Designing a minibinder against an HxlR family regulator

A tryptophan on one of the target's helices is the landmark of this site, with a mostly hydrophobic surface running alongside it. The target is an HxlR family transcriptional regulator from Actinomycetes, and the binder is a helical protein of 83 residues. Every structure and outcome here is a computed prediction, with nothing measured in the lab.

Target: MSDARHADCPAREVLDHLTGRWAVLVLGVLRSRAHRYHELRAEVDGISDKMLSHTLRVLTGDGLLDRVVTAASPPEVTYSLTDLGRGASAALQPMLDWIRDHAEEITSAGRKKPDGVTRGARPTIGR

Starting binder: SKKEAEKVRKWIEEEIPKLYEELKKETPEVSEEEIKGKLDELRDAAYKMLDAAVEYGVSLNIVIAAFEILKDLVREIFRKKAN

This is the structural model for those sequences.
């Protein structure tokens, strides 16, 4: 548990993946049931195919999602939470809830952006 | 494991008083009741995360990392109030 490799690098890397903006939304949608790719694309507001594919690859690579190709015609890819993915999402929910409840207090430290930073033009191109 | 979870629980219990004394020292203008209230919320969230991690067999290092993030967020909240 306190091995520096386990405690510091691997756990933080997985935590960063789990708490990324798109990961939180994808995990939330999958909590209720498995989804096909296009269903996720439709339900996660604002996500691009590039961002969804990346998010799914990372979460699957971490062992948090199962990726199954259906026998449909044409074949479709279905995603669901693994037991580990369900557990990790559940374990982090209290942190996410606390952050949500205190979002204004947390963000008021950076309340005013410097002039020249527009919401959508530059930082949000990466959405 | 339950043994590892007890070690993490004890660590959380030790970290809370340390953070309390830190915040009292760094932000003396913030009331002790307000600091204590936020730390009670932090402890409660940490215990819930730990219990869920044990239940689902999730690495406790994730709980440790998440608790460190929450501590930093609490520090930021009170440092803003002090200014």
């Amino acid at each position: 548990m306190s091995d520096a490799r386990h405690a510091d690098c691997p756990a933080r890397e997985v935590l960063d993946h789990l708490t990324g903006r798109w990961a939180v939304l994808v995990l939330g949608v999958l909590r209720s049931r498995a989804h096909r790719y296009h269903e996720l694309r439709a339900e996660v507001d604002g996500i691009s195919d590039k961002m969804l594919s990346h998010t799914l690859r990372v979460l699957t690579g971490d062992g948090l999602l199962d990726r199954v190709v259906t026998a449909a015609s044409p074949p479709e890819v279905t995603y669901s939470l693994t037991d580990l993915g369900r557990g990790a999402s559940a374990a982090l929910q209290p942190m996410l809830d606390w952050i949500r409840d205190h979002a204004e207090e947390i963000t008021s430290a950076g309340r005013k952006k410097p002039d020249g930073v527009t919401r959508g033009a530059r930082p949000t191109i990466g959405r | 494991s339950k043994k590892e979870a007890e070690k993490v629980r004890k660590w959380i219990e030790e970290e809370i008083p340390k953070l309390y004394e830190e915040l009292k020292k760094e932000t003396p203008e913030v009331s002790e009741e307000e600091i204590k209230g936020k730390l009670d919320e932090l402890r409660d969230a940490a215990y819930k995360m730990l219990d869920a991690a044990v239940e689902y067999g999730v690495s406790l290092n994730i709980v440790i990392a998440a608790f460190e993030i929450l501590k930093d967020l609490v520090r930021e909240i009170f440092r803003k109030k002090a200014n």

Each design is compared with the reference, the best binder so far. Changed residues are always the binder's, and the partners they touch are the target's.

Introducing Ala52Ile, Tyr56Phe and Leu70Tyr sharply lowers predicted affinity. In the reference, Ala52 and Tyr56 on helix 2 lie against Ala91 and Gly87/Ala90, while Leu70 on helix 3 meets Met95 and Trp98. The variant has no reliable placement. Crowding at 52 or 70 is plausible, but no single change can be blamed.

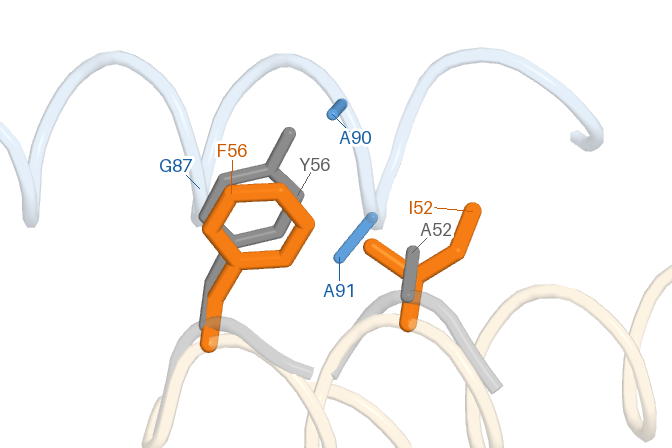
Ala52Ile and Tyr56Phe by target Gly87, Ala90 and Ala91, with old side chains gray, new ones orange and the target blue. Only one of the repeated predictions is pictured each time, with dashes for its possible hydrogen bonds; some don't hold up in repeat predictions, and the text doesn't count them.

With Ile62Lys and Leu73Val, both on helix 3, modelled binding gets much worse. Ile62 normally touches Leu92, and Leu73 reaches Trp98, Ile99 and Ile106. Again no dependable complex emerges, perhaps because one change puts charge on a greasy surface and the other shortens a hydrophobic anchor.

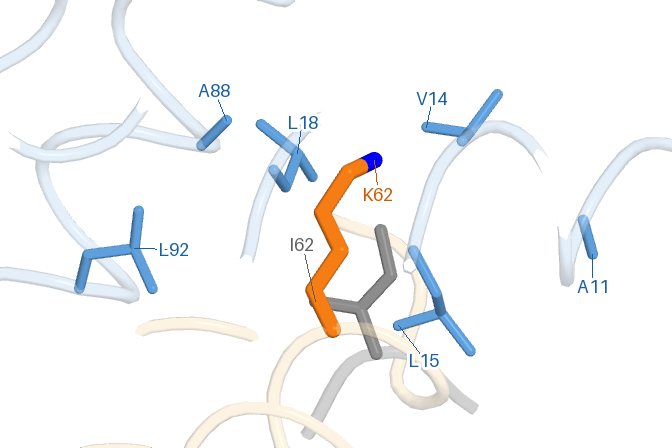
Ile62Lys with target Leu15, Leu18 and Leu92.

By the model's reckoning, Lys71Glu makes a stronger binder. The helix 3 lysine has no stable partner, whereas glutamate forms a salt bridge with Arg119 in the target's tail. Binder Glu68 and Asp72 also engage that arginine, and binder Glu15 hydrogen-bonds to the Gly120 backbone. The charge reversal seems to complete an acidic patch for the tail. This becomes the reference.

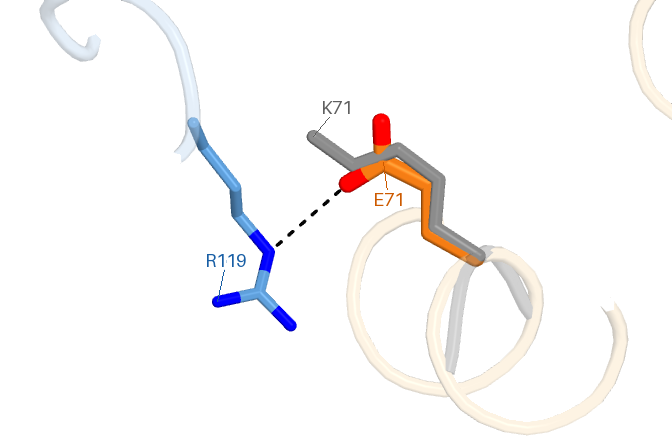
Lys71Glu with target Arg119.

The variant with Val8Met, Glu68Arg and Leu73Phe is predicted to bind worse. Position 8 on helix 1 loses Ile125, Phe73 loses Trp98, and Arg68 on helix 3 trades salt bridges with Arg119 and Arg122 for contact with His17. The binder shifts and other tail contacts go, as might be expected when a positive charge faces arginines.

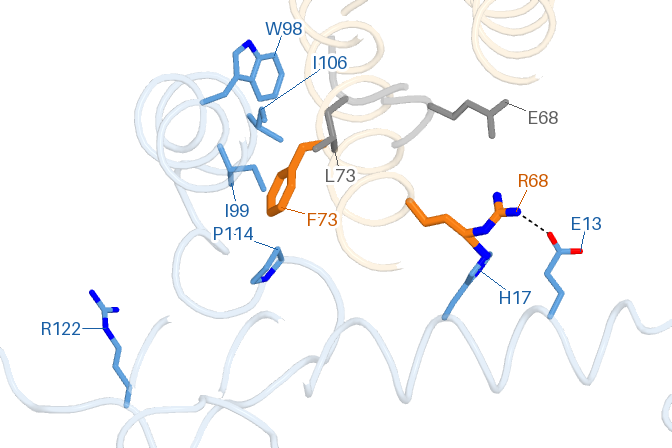
Leu73Phe and Glu68Arg with target His17, Trp98, Ile99 and Arg122.

Predicted binding for Glu15Ser with Lys81Arg is about equal to the reference's. Serine on helix 1 gives up Arg119 and Gly120, while arginine on helix 3 preserves the salt bridge to Glu105. Glu15's contacts look dispensable, and neither change is kept.

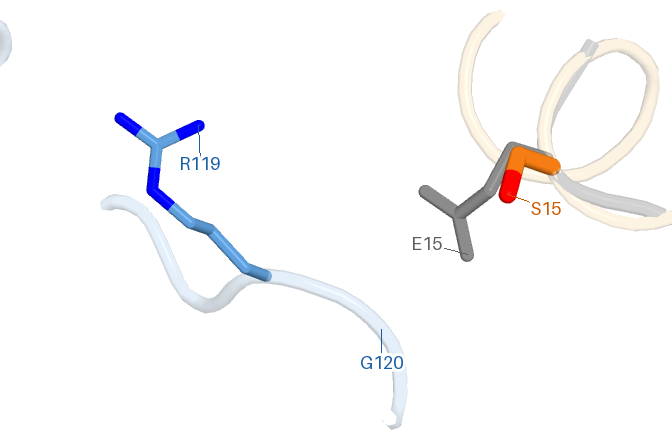
Glu15Ser with target Arg119 and Gly120.

With Trp11Tyr, Ile62Leu and Ile69Thr, the modelled interaction benefits. Leu62 exchanges Ala11 for Leu15, Leu18 and Ala88 while retaining Leu92, which suggests a better fit in this hydrophobic pocket. Thr69 on helix 3 leaves Leu15, keeps Met95 and hydrogen-bonds to Arg12. Tyr11 on helix 1 loses tryptophan's hold on Ala121 and Pro123 and only grazes His6. All three carry forward, with the credit undivided.

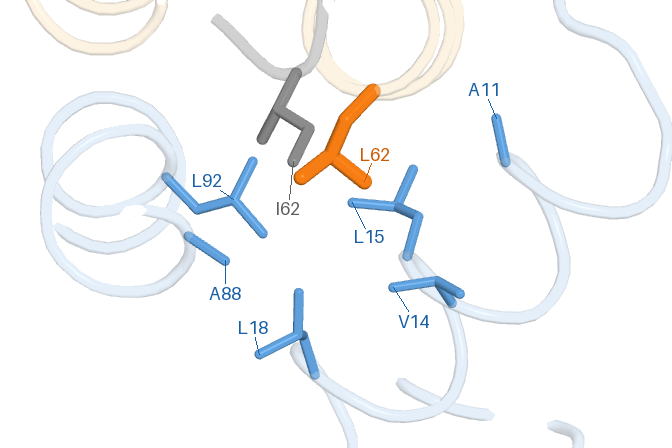
Ile62Leu with target Leu15, Leu18, Ala88 and Leu92.

Introducing Ala65Leu and Glu68Tyr on helix 3 decreases predicted affinity. Position 65 moves from Leu15 to Ala11 and Arg12, and Tyr68 swaps a hydrogen bond to the His6 backbone for contact with Ala4 and Arg5. The binder repositions and its Thr69 loses the bond to Arg12, so the new hydrophobic contacts apparently fail to compensate.

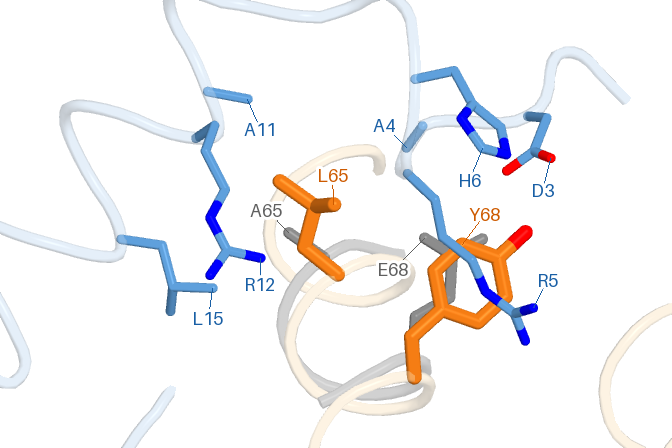
Ala65Leu and Glu68Tyr with target Ala4, Arg5, Ala11 and Arg12.

When it comes to Tyr56Ala, Asn61Lys and Ile77Thr, computed binding gets worse. Ala56 keeps Gly87 but loses Ala90. On helix 3, Thr77 keeps Glu105 but loses Trp98 and Ile106, and Lys61 turns a hydrogen bond with Asp8 into a salt bridge. The binder shifts, and lost nonpolar contact may outweigh the new charge pair.

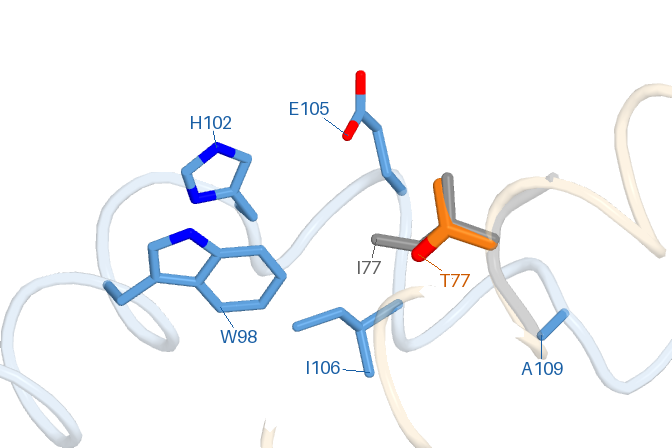
Ile77Thr with target Trp98, Glu105 and Ile106.

The model rates Lys25Arg, Thr69Ile and Val74Thr together about level with the reference. Position 25 on helix 1 has no lasting partner either way, and Thr74 on helix 3 loosens valine's contact with Trp98. Ile69 regains Leu15 at the cost of the Arg12 hydrogen bond, suggesting that either residue serves there. The reference stands.

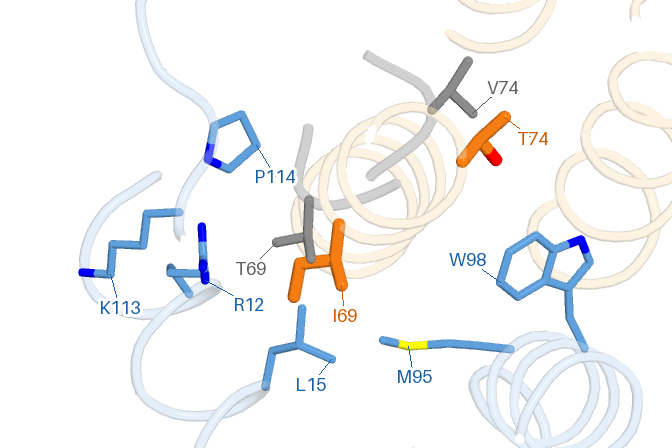
Thr69Ile and Val74Thr with target Arg12, Leu15, Met95 and Trp98.

The variant with Leu62Ile and Ala65Ser is expected to bind far worse. Ile62 loses Ala88, and Ser65 stays by Leu15 while adding a hydrogen bond to Arg122. The binder moves, breaking its Thr69 bond to Arg12. Isoleucine's branching may fit less well, or the hydroxyl may be unwelcome beside Leu15, but these modest differences hardly explain so large a drop.

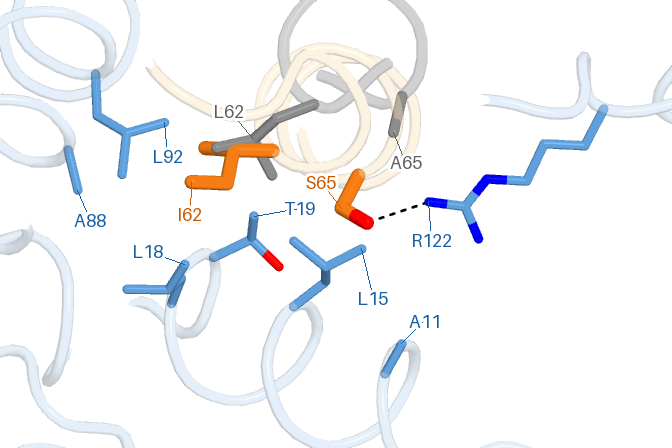
Leu62Ile and Ala65Ser with target Leu15, Ala88, Leu92 and Arg122.

Computed binding for Asn61Asp with Ile77Val is roughly that of the reference, which stays. Asp61 replaces the hydrogen bond to Asp8 with a like-charge approach, and Val77 loses Trp98 and Ile106 as the binder shifts. The contacts don't explain this tolerance, but it hints that shortening 77 is not the whole story in the Tyr56Ala design.

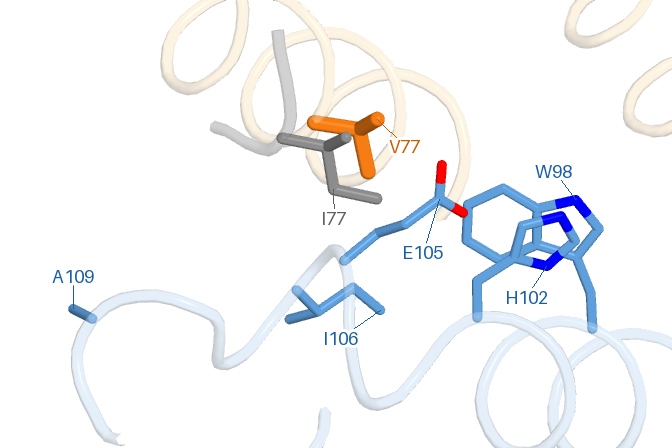
Ile77Val with target Trp98, Glu105 and Ile106.

With Ala65Glu, Lys80Val and Asn83Glu, the predicted interaction is essentially unaffected. Glu65 leaves Leu15 for Ala11 and salt bridges with Arg12 and Arg122, so a larger residue can apparently fit here if its charge suits. Val80, late in helix 3, loses Ala109 and just brushes Ser108, while terminal position 83 stays unengaged. None is kept.

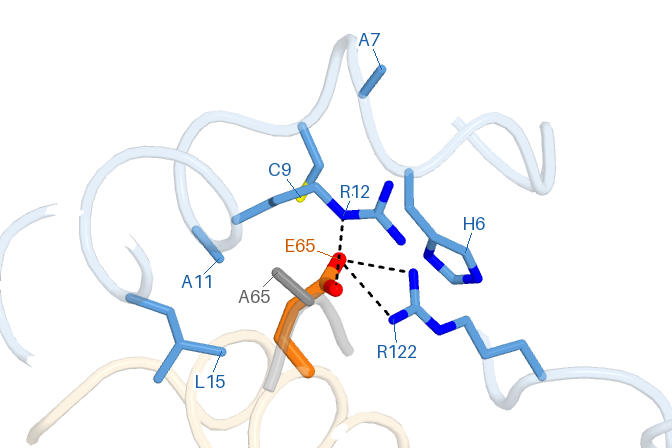
Ala65Glu with target Ala11, Arg12, Leu15 and Arg122.

Introducing Lys7Ala and Val74Thr increases predicted affinity. Lys7 on helix 1 has no regular partner, alanine only skims Pro123, and Thr74 eases off Trp98. The gains lie elsewhere: binder Ile64 meets Ile125, Glu68 meets Arg122 and Ile77 meets His102. Val74Thr has already appeared in a neutral design, so removing the lysine may be what lets the basic tail settle, though that is not isolated. Both changes carry forward.

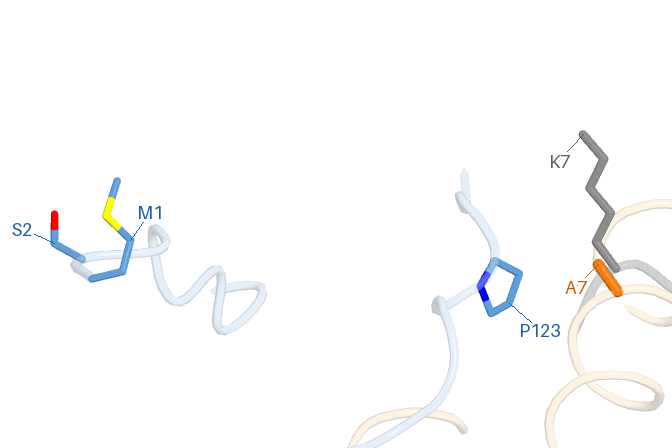
Lys7Ala with target Pro123.

As for Leu62Phe with Leu70Phe, modelled binding gets much worse. Phe62 abandons Leu15, Ala88 and Leu92 for Val14, and Phe70 keeps Met95 but loses Trp98. The rings seem too bulky for the spaces the leucines fill.

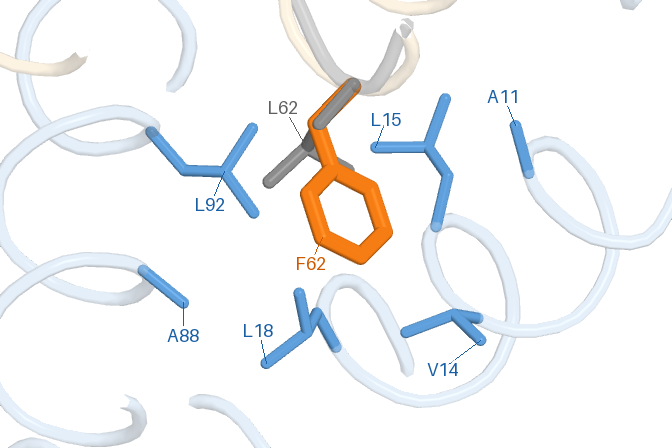
Leu62Phe with target Val14, Leu15, Ala88 and Leu92.

By the model's reckoning, Tyr11Phe, Leu62Tyr and Ala65Gln make a far weaker binder. Phe11 preserves the contacts that Tyr11 now has with Ala121, Arg122 and Pro123, so suspicion falls on the others. Tyr62 keeps Leu92 but leaves Leu15 and Ala88 for Leu59, Leu64 and a hydrogen bond to the target's Asp62. Gln65 moves from the fringe of Arg12 and Leu15 to Gly20. Both look displaced from their usual seats.

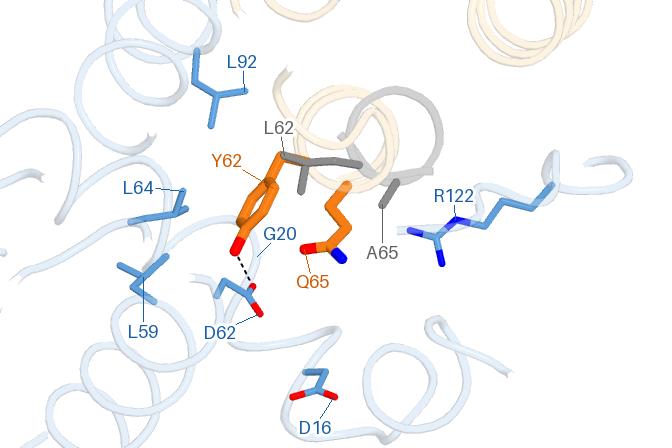
Leu62Tyr and Ala65Gln with target Gly20, Leu59, Asp62 and Leu92.

The Met49Trp variant is predicted to bind far worse. Met49 on helix 2 nestles among Ala91, Pro94 and Met95, and with tryptophan the model finds no convincing placement. A rigid indole probably cannot follow a surface that flexible methionine fits.

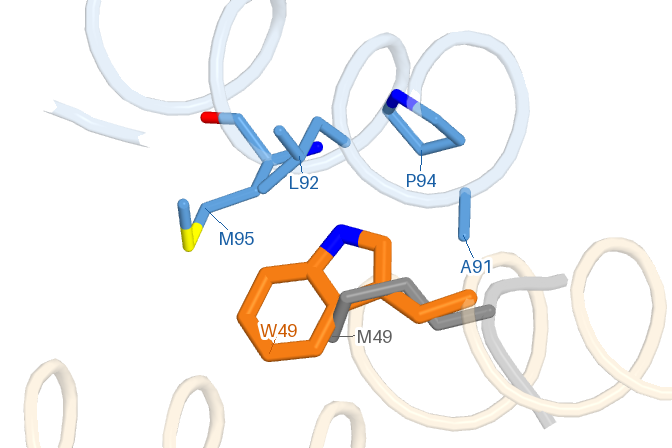
Met49Trp with target Ala91, Pro94 and Met95.

The best design overall combines Lys7Ala, Trp11Tyr, Ile62Leu, Ile69Thr, Lys71Glu and Val74Thr. Its predicted binding is far better than the starting binder's, and its interface is modelled with confidence.

Final binder: SKKEAEAVRKYIEEEIPKLYEELKKETPEVSEEEIKGKLDELRDAAYKMLDAAVEYGVSLNLVIAAFETLEDLTREIFRKKAN

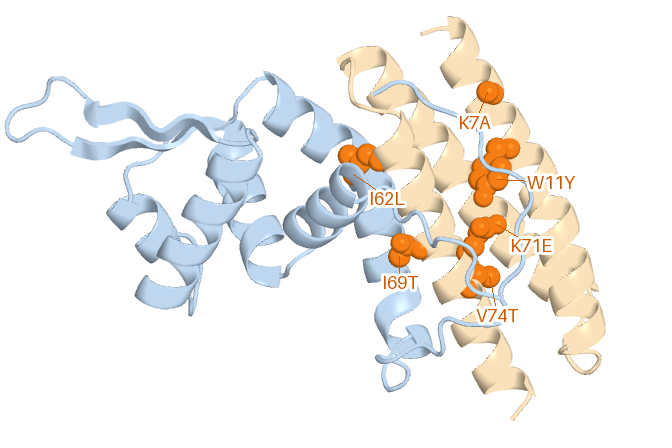
The final complex, with the target pale blue, the binder pale orange and side chains differing from the start as orange spheres.

The predictions favor a core of medium-sized aliphatic side chains on the binder: Met49 against target Ala91, Pro94 and Met95, Leu62 among Leu15, Ala88 and Leu92, and Leu70 and Leu73 around Trp98. Binder Ala52 and Tyr56 cover the neighboring stretch of target helix, and position 69 accepts threonine or isoleucine. For the target's tail, they favor acids at binder 68, 71 and 72 facing Arg119 and Arg122, with Tyr11 and Ile64 along Pro123. Binder positions 15, 80 and 83 look forgiving. The things to avoid are aromatic rings at 49, 62, 70 and 73, and positive charge at 62, 68 and 71, although only the lessons at 49 and 71 come from single changes.